The target is the bacterial copper chaperone PCu(A)C.

Target sequence: MLNFSAKKMSIFKNKTGFFLFLPFLYCLNISPGFCDTWEAKDLLIDHAYAFTAMSGKNGAAYFHIVNQGNSADDLIGVESPISDKTTLHQSVHENGIMKMRSVSSIAIPANSKVFLKPGDYHVMLFGLKKPLRAGEQFPMRVIFKKSGSAEILVRIFKMKTGDHE

Starting binder sequence: DKEEIIALLKEISKQMAILKENPTDEEAKEVKEALLSLSFPDSEEFKEAKEVLKDEDITKEELQEVVHYLYLLLFSDYPEEYEAFQ

The predicted pose of the binder on its target:
């Protein structure tokens, strides 16, 4: 094992573009945690998930938004090729009963966090073009009033796993 | 049965409202028990959700996820009944 002395380690790292380091650095950029974070200006989006088994009719998706900036923004739209129509919804409390209502936008205050999650704000996927299967993922475009848009990947989980946390 | 599904929607949306209001551990246990007493349609998705509800270690967050999932299944599978419920 002679010579993983500095020279051979150097060559191993540098000649093939740090074949061990470059894959690790590249994997860190595309690792589950890093690949699961997207940006639009000062807005960070992460924790994007959906549950399985929406029989090919309708589904829902969720994610978190962190506004690290000093200016407020609005989430004004969502789009995905997985469904015929993709809309923002909120669970609304009316006389002791929760109902789902569409919303045109979701406010994102400066220096705040906004969570789309079960029982709260969420994305509705109307007319799913294929079933949502655990272990797969689908693209979604998230559109902000001021910060532009981000293309995110939504991971699909079975209800029981909790892996989306 | 249409009336049966509408009754499920009403009960589930009621339980969602309780969970939204920062429930105590006892309130969460009552929601879990109420949901377990309901008769859901016979599909793999409803059976899977009911199995998650039987977990004695279910967290409040997991319970909220299951209740929301049950609501979406009913919304998706019974659109006419959901419309009538509204």
């Amino acid at each position: 094992m002679l010579n993983f002395s500095a020279k051979k380690m150097s060559i191993f790292k540098n000649k093939t573009g740090f074949f061990l380091f470059l894959p690790f650095l590249y994997c860190l950029n595309i690792s589950p945690g890093f690949c699961d974070t997207w940006e639009a200006k000062d807005l960070l989006i992460d924790h994007a998930y959906a549950f399985t088994a929406m029989s090919g009719k309708n589904g829902a998706a969720y994610f978190h938004i962190v506004n690290q900036g000093n200016s407020a923004d609005d989430l004004i739209g969502v789009e995905s090729p997985i469904s015929d129509k993709t809309t923002l919804h909120q669970s609304v409390h009316e006389n002791g009963i929760m109902k789902m209502r569409s919303v045109s936008s979701i406010a994102i205050p400066a220096n705040s966090k906004v969570f789309l999650k079960p029982g709260d704000y969420h994305v509705m996927l109307f007319g799913l073009k294929k079933p949502l299967r655990a272990g797969e993922q689908f693209p979604m475009r998230v559109i902000f009033k001021k910060s532009g848009s981000a293309e995110i990947l939504v991971r699909i989980f079975k209800m029981k796993t909790g892996d989306h946390e | 049965d249409k009336e049966e599904i509408i009754a499920l929607l009403k009960e589930i949306s009621k339980q969602m409202a309780i969970l939204k209001e920062n429930p105590t551990d006892e309130e969460a246990k009552e929601v879990k028990e109420a949901l377990l007493s309901l008769s859901f349609p016979d599909s793999e998705e409803f059976k899977e959700a009911k199995e998650v509800l039987k977990d004695e270690d279910i967290t409040k967050e997991e319970l909220q996820e299951v209740v929301h999932y049950l609501y979406l299944l009913l919304f998706s599978d019974y659109p006419e009944e959901y419309e009538a419920f509204q």

Every structure and effect on binding here is a computed prediction, presumably a reasonable guess but not a measurement.

What happens with the binder mutation Glu65His? In the starting design, the first baseline, this helix 4 glutamate rests on target Pro118 and hydrogen-bonds to His164, but lies near the like-charged Glu165.

Predicted binding is weaker, so Glu65 stays. The histidine touches target Tyr49, Phe51 and Pro118 but makes no bond to His164. That bond may be worth more than the added aromatic packing and the relief from repulsion.

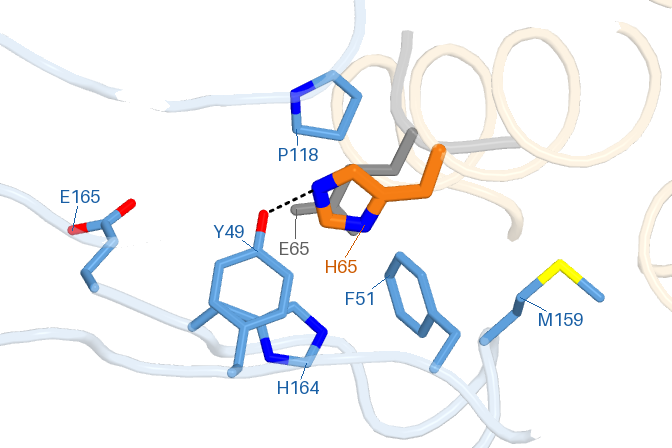
Glu65His, with the old side chain gray, the new one orange, and target Tyr49, Phe51, Pro118, Met159, His164 and Glu165 blue. These views use one predicted model apiece and draw its polar contacts as dashes; the text goes by what most predictions agree on, which may be fewer bonds.

Binder Phe46, in helix 3, has no consistent contact with the target. What does Phe46Leu do?

Predicted affinity is about the same, and the baseline stands. Leucine also stays clear of the target, and presumably one hydrophobic side chain can stand in for the other.

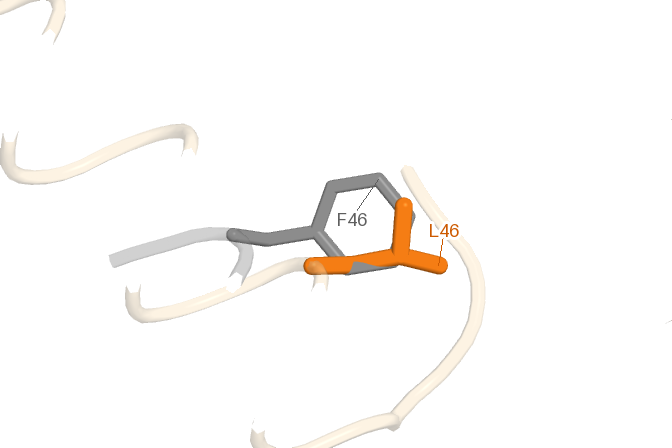
Phe46Leu, with no target residue close enough to draw.

Its neighbor Glu45 also lacks a steady partner on the target. How does shortening it through Glu45Asp fare?

The calculation has no real preference, so the mutation is dropped. Aspartate keeps the negative charge and lies against target Met54, a contact that apparently adds little.

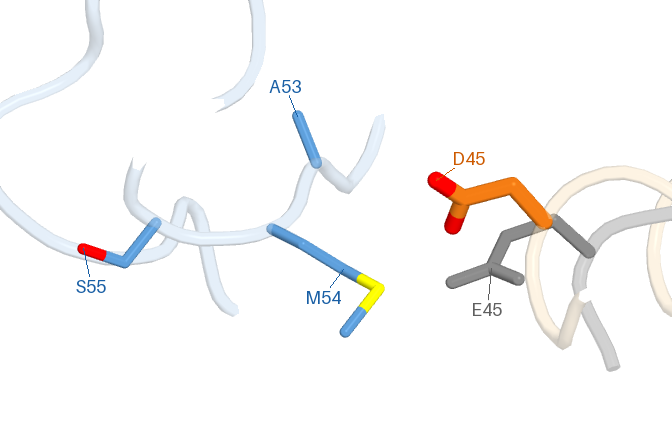
Glu45Asp beside target Ala53, Met54 and Ser55.

In binder helix 1, Lys20 leans on target Met98, hydrogen-bonds to the Gly119 backbone and forms a salt bridge with Asp120. What follows from Lys20Arg?

This step finishes level with the baseline in the prediction, and lysine remains. Arginine keeps the Met98 contact and the salt bridge, while its hydrogen bond goes to the backbone of target Ser91. It looks like an even trade between long, positive side chains.

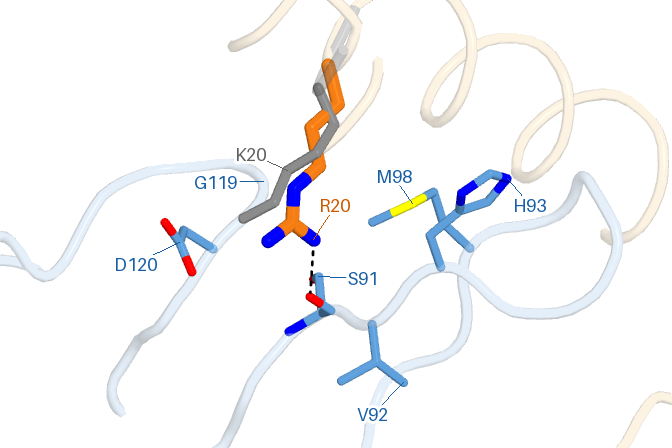
Lys20Arg with target Ser91, His93, Met98, Gly119 and Asp120.

Binder Ser13, also in helix 1, shares a backbone-to-backbone hydrogen bond with Met98 in a target strand. What if Ser13Gly removes its side chain?

Predicted affinity is higher, and this becomes the baseline. The backbone bond survives. Farther away, binder Phe85 gains packing and a backbone hydrogen bond with target Lys99, and binder Gln86 bonds to the target Met100 backbone, although some packing on target Phe51, Met98 and Met159 is lost. Glycine may let the helix sit closer to the strand, helping the binder's C-terminus engage it too.

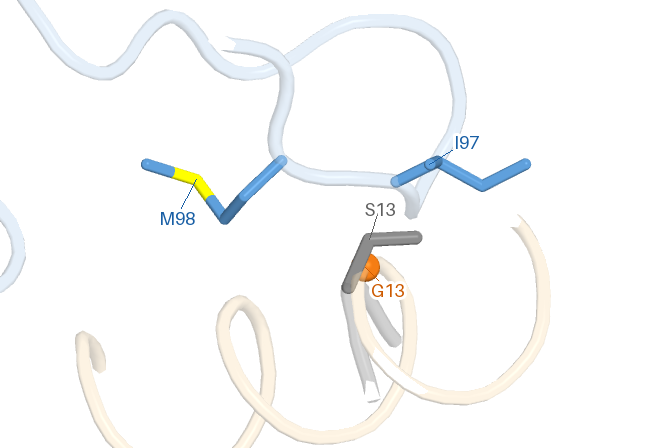
Ser13Gly next to target Ile97 and Met98.

How do Glu45Phe, Asp55Ser and Glu65Gly fare together? In this baseline, binder Glu45 touches target Met54, and the loop residue Asp55 forms a salt bridge with target Lys160. Binder Glu65 contacts target Phe51 and Pro118 and bonds to His164.

The combination comes out behind in the prediction and is discarded. Phe45 spreads over target Thr52, Ala53 and Met54, but Ser55 lets go of the target and Gly65 only grazes Pro118 and Met159. Losing the salt bridge and the His164 bond plausibly outweighs the new packing. That agrees with Glu65His, though no single mutation can be blamed here.

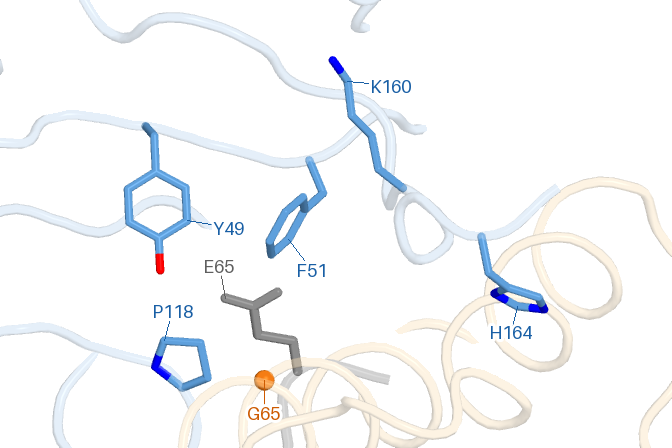
Glu65Gly with target Tyr49, Phe51, Pro118, Lys160 and His164.

With Gly13 in place and binder Glu45 already against target Met54, what does Glu45Asp do?

Predicted binding hardly moves, and the baseline is retained. Aspartate holds the same Met54 contact, while binder Val66 slips off target Met159. The length of this acidic side chain seems to matter little here.

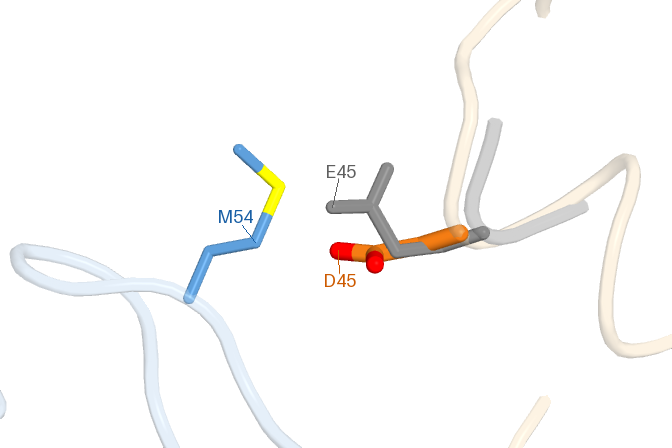
Glu45Asp beside target Met54.

Ile58, in a binder loop, lies against target Lys160. What is the effect of Ile58Ala?

The mutation is neither favored nor disfavored by the calculation and is not kept. The smaller alanine only brushes Lys160, suggesting that the isoleucine's packing contributes little.

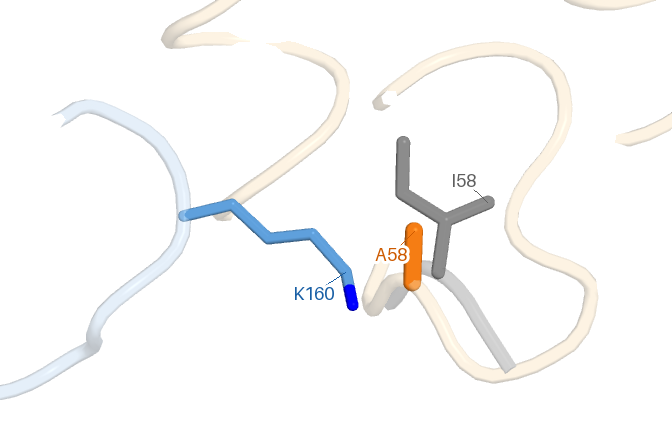
Ile58Ala near target Lys160.

What about Gly13Tyr, Met16Ile and Tyr71Trp in one step? Binder Gly13 bonds to the backbone of target Met98, and binder Met16 rests on that same residue. Tyr71, in helix 4, also bonds to the Met98 backbone and lies along target Met98, Lys99 and Met100.

Predicted binding is far weaker, and all three are rejected. The binder can no longer be placed reliably on the target, so there are no new contacts to interpret. Tyrosine in place of glycine could crowd the strand, and tryptophan is bulkier than Tyr71 and lacks its hydroxyl, but these effects cannot be separated from each other or from Met16Ile.

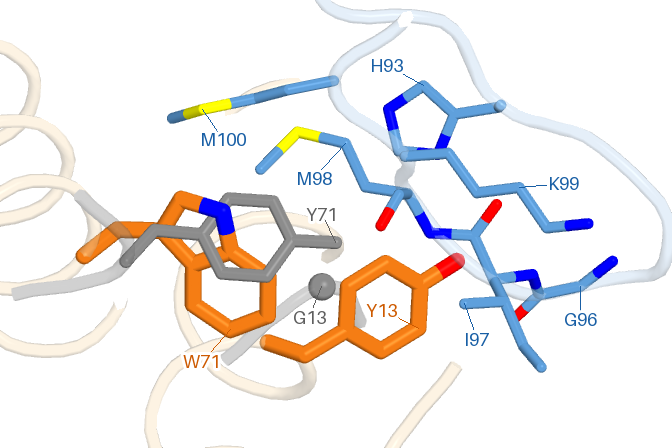
Gly13Tyr and Tyr71Trp with target His93, Gly96, Ile97, Met98, Lys99 and Met100.

Binder Met16 touches target Met98, Lys20 bonds to target Gly119 and Asp120, and Tyr82 in helix 5 bonds to the target Met100 backbone. What comes of combining Met16Asn, Lys20Glu and Tyr82Leu?

The set is disfavored by the calculation, leaving the baseline as it is. Asn16 still meets Met98, but Glu20 only skims target His93 and Gly119, and Leu82 has no stable contact. An acid near target Asp120 may be repelled, leucine cannot replace the tyrosine's hydrogen bond, and asparagine suits helices poorly. Any of these could contribute.

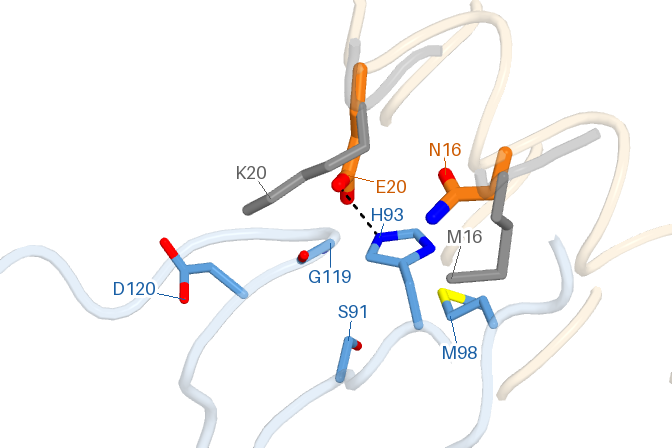
Lys20Glu and Met16Asn with target Ser91, His93, Met98, Gly119 and Asp120.

Leu72, in binder helix 4, sits against target Met100 and Met124. What happens when Leu72Ile moves the branch point of its side chain?

The design comes out ahead in the prediction and becomes the baseline. Isoleucine keeps both methionines and adds target Gly59 and Ala60. Binder His68 and Tyr82 now also pack against target Met100, and binder Tyr69 against target Phe51. Since size and hydrophobicity barely change, a better match of shape is the likely reason.

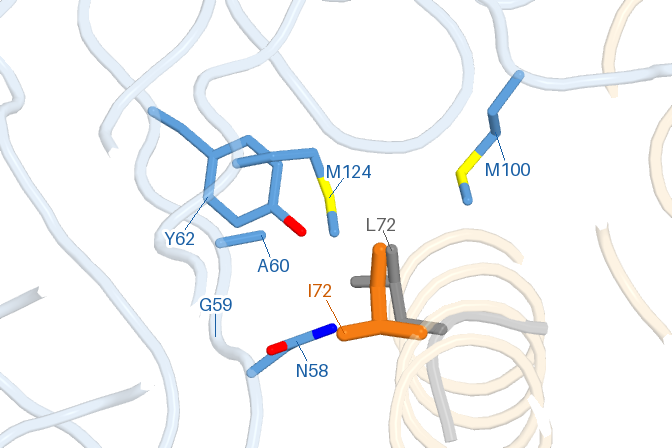
Leu72Ile among target Asn58, Gly59, Ala60, Tyr62, Met100 and Met124.

One helical turn along, binder Ser76 touches target Asn58 and hydrogen-bonds to its backbone. How does Ser76Gly fare?

Predicted affinity is lower, so serine stays. Glycine scarcely reaches Asn58, and the hydrogen bond disappears. Binder Tyr69 gains a bond to the target Thr52 backbone, while binder Tyr82 loses its packing on Met100. The serine hydroxyl probably helps fasten the helix to this target loop.

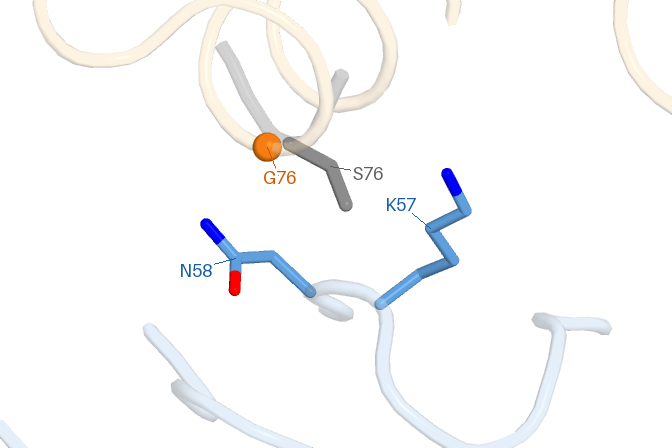
Ser76Gly beside target Lys57 and Asn58.

What is the joint effect of Met16Gln, Ser43Gly and Glu45Asp? Binder Met16 and Glu45 touch target Met98 and Met54, respectively, while the loop residue Ser43 has no lasting target contact.

Predicted binding is stronger, and all three mutations enter the baseline. Gln16 keeps the Met98 contact, Gly43 stays off the target, and Asp45 adds a salt bridge with target Lys57. Binder Gln64, Tyr69 and Ile72 also gain contacts with target Gly119, Thr52 and Asn58, respectively. The salt bridge may help, but Glu45Asp alone makes no clear difference in earlier baselines, so the credit belongs to the combination.

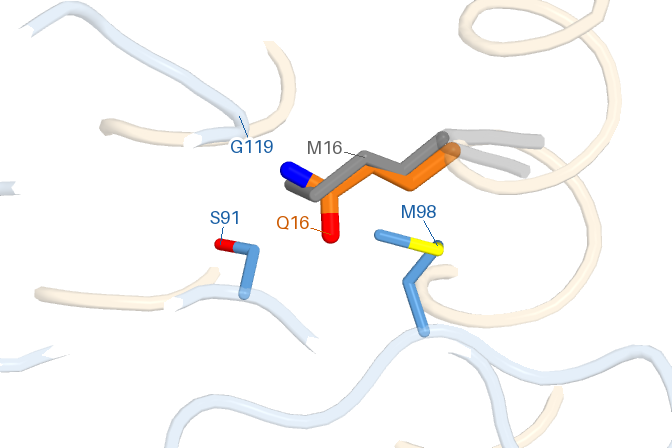
Met16Gln with target Ser91, Met98 and Gly119.

Binder Ser76 still rests on target Asn58 and bonds to its backbone. What does Ser76Pro do?

It falls behind the baseline in the prediction and is set aside. Proline makes only a glancing contact with target Phe126. The backbones of binder Ile72 and Phe75 now bond to Asn58, but the salt bridge from binder Asp45 to target Lys57 is lost. Like glycine, proline lacks the hydroxyl, and it may also distort the helix.

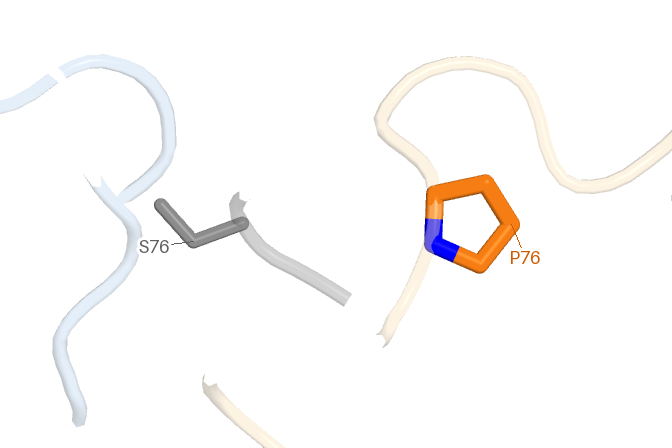
Ser76Pro, with the old binder laid onto the new pose and no target residue close enough to draw.

Binder Lys20 currently touches target Met98, bonds to the Gly119 backbone and pairs with Asp120. What results from Lys20Ala?

Predicted affinity is essentially unchanged, and the baseline keeps lysine. Alanine retains only the Met98 contact, so the contacts alone do not explain the result. Perhaps the lysine's polar bonds barely repay the cost of shedding water, which would also fit the neutral Lys20Arg.

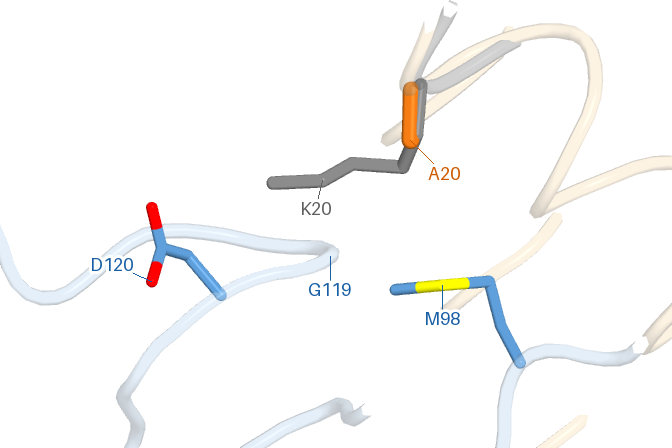
Lys20Ala with target Met98, Gly119 and Asp120.

The best design overall carries Ser13Gly, Met16Gln, Ser43Gly, Glu45Asp and Leu72Ile. It comes out far ahead of the start in the prediction, with a confidently modelled interface.

Final binder sequence: DKEEIIALLKEIGKQQAILKENPTDEEAKEVKEALLSLSFPDGEDFKEAKEVLKDEDITKEELQEVVHYLYILLFSDYPEEYEAFQ

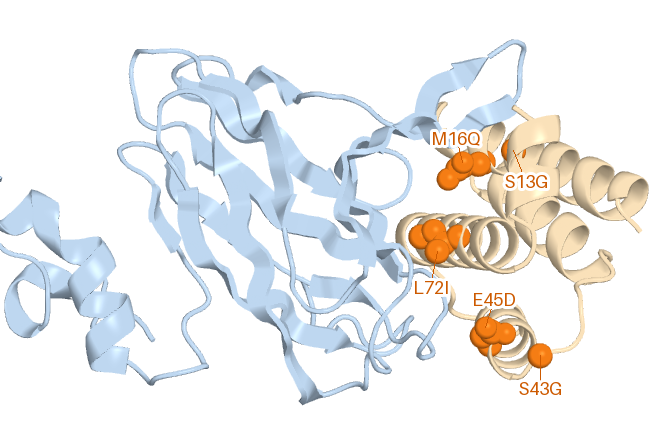
The final complex, with the target pale blue, the binder pale orange, and side chains that differ from the start as orange spheres.

The predictions favor a binder whose helix 4 covers the target's methionine-rich surface with well-fitted hydrophobic and aromatic side chains. Isoleucine is preferred to leucine at binder position 72, against target Ala60, Met100 and Met124. Binder His68, Tyr69, Tyr71 and Phe75 surround it, though none is tested alone. Along the target strand from Ile97 to Arg101, the calculation favors glycine at binder position 13, with Tyr71, Tyr82, Phe85 and Gln86 supplying further hydrogen bonds.

Around this core, the predictions favor keeping the polar side chains of binder Ser76, for target Asn58, and Glu65, for target His164. Acids at binder positions 45 and 55 complement target Lys57 and Lys160, although their separate worth is uncertain. Binder positions 20, 46 and 58 tolerate the single mutations tried. The changes to avoid, by these predictions, are glycine or proline at 76 and histidine at 65. On the less direct evidence of combined mutations, so are added bulk at 13 and 71, an acid facing target Asp120, and loss of the polar contacts at 55, 65 and 82.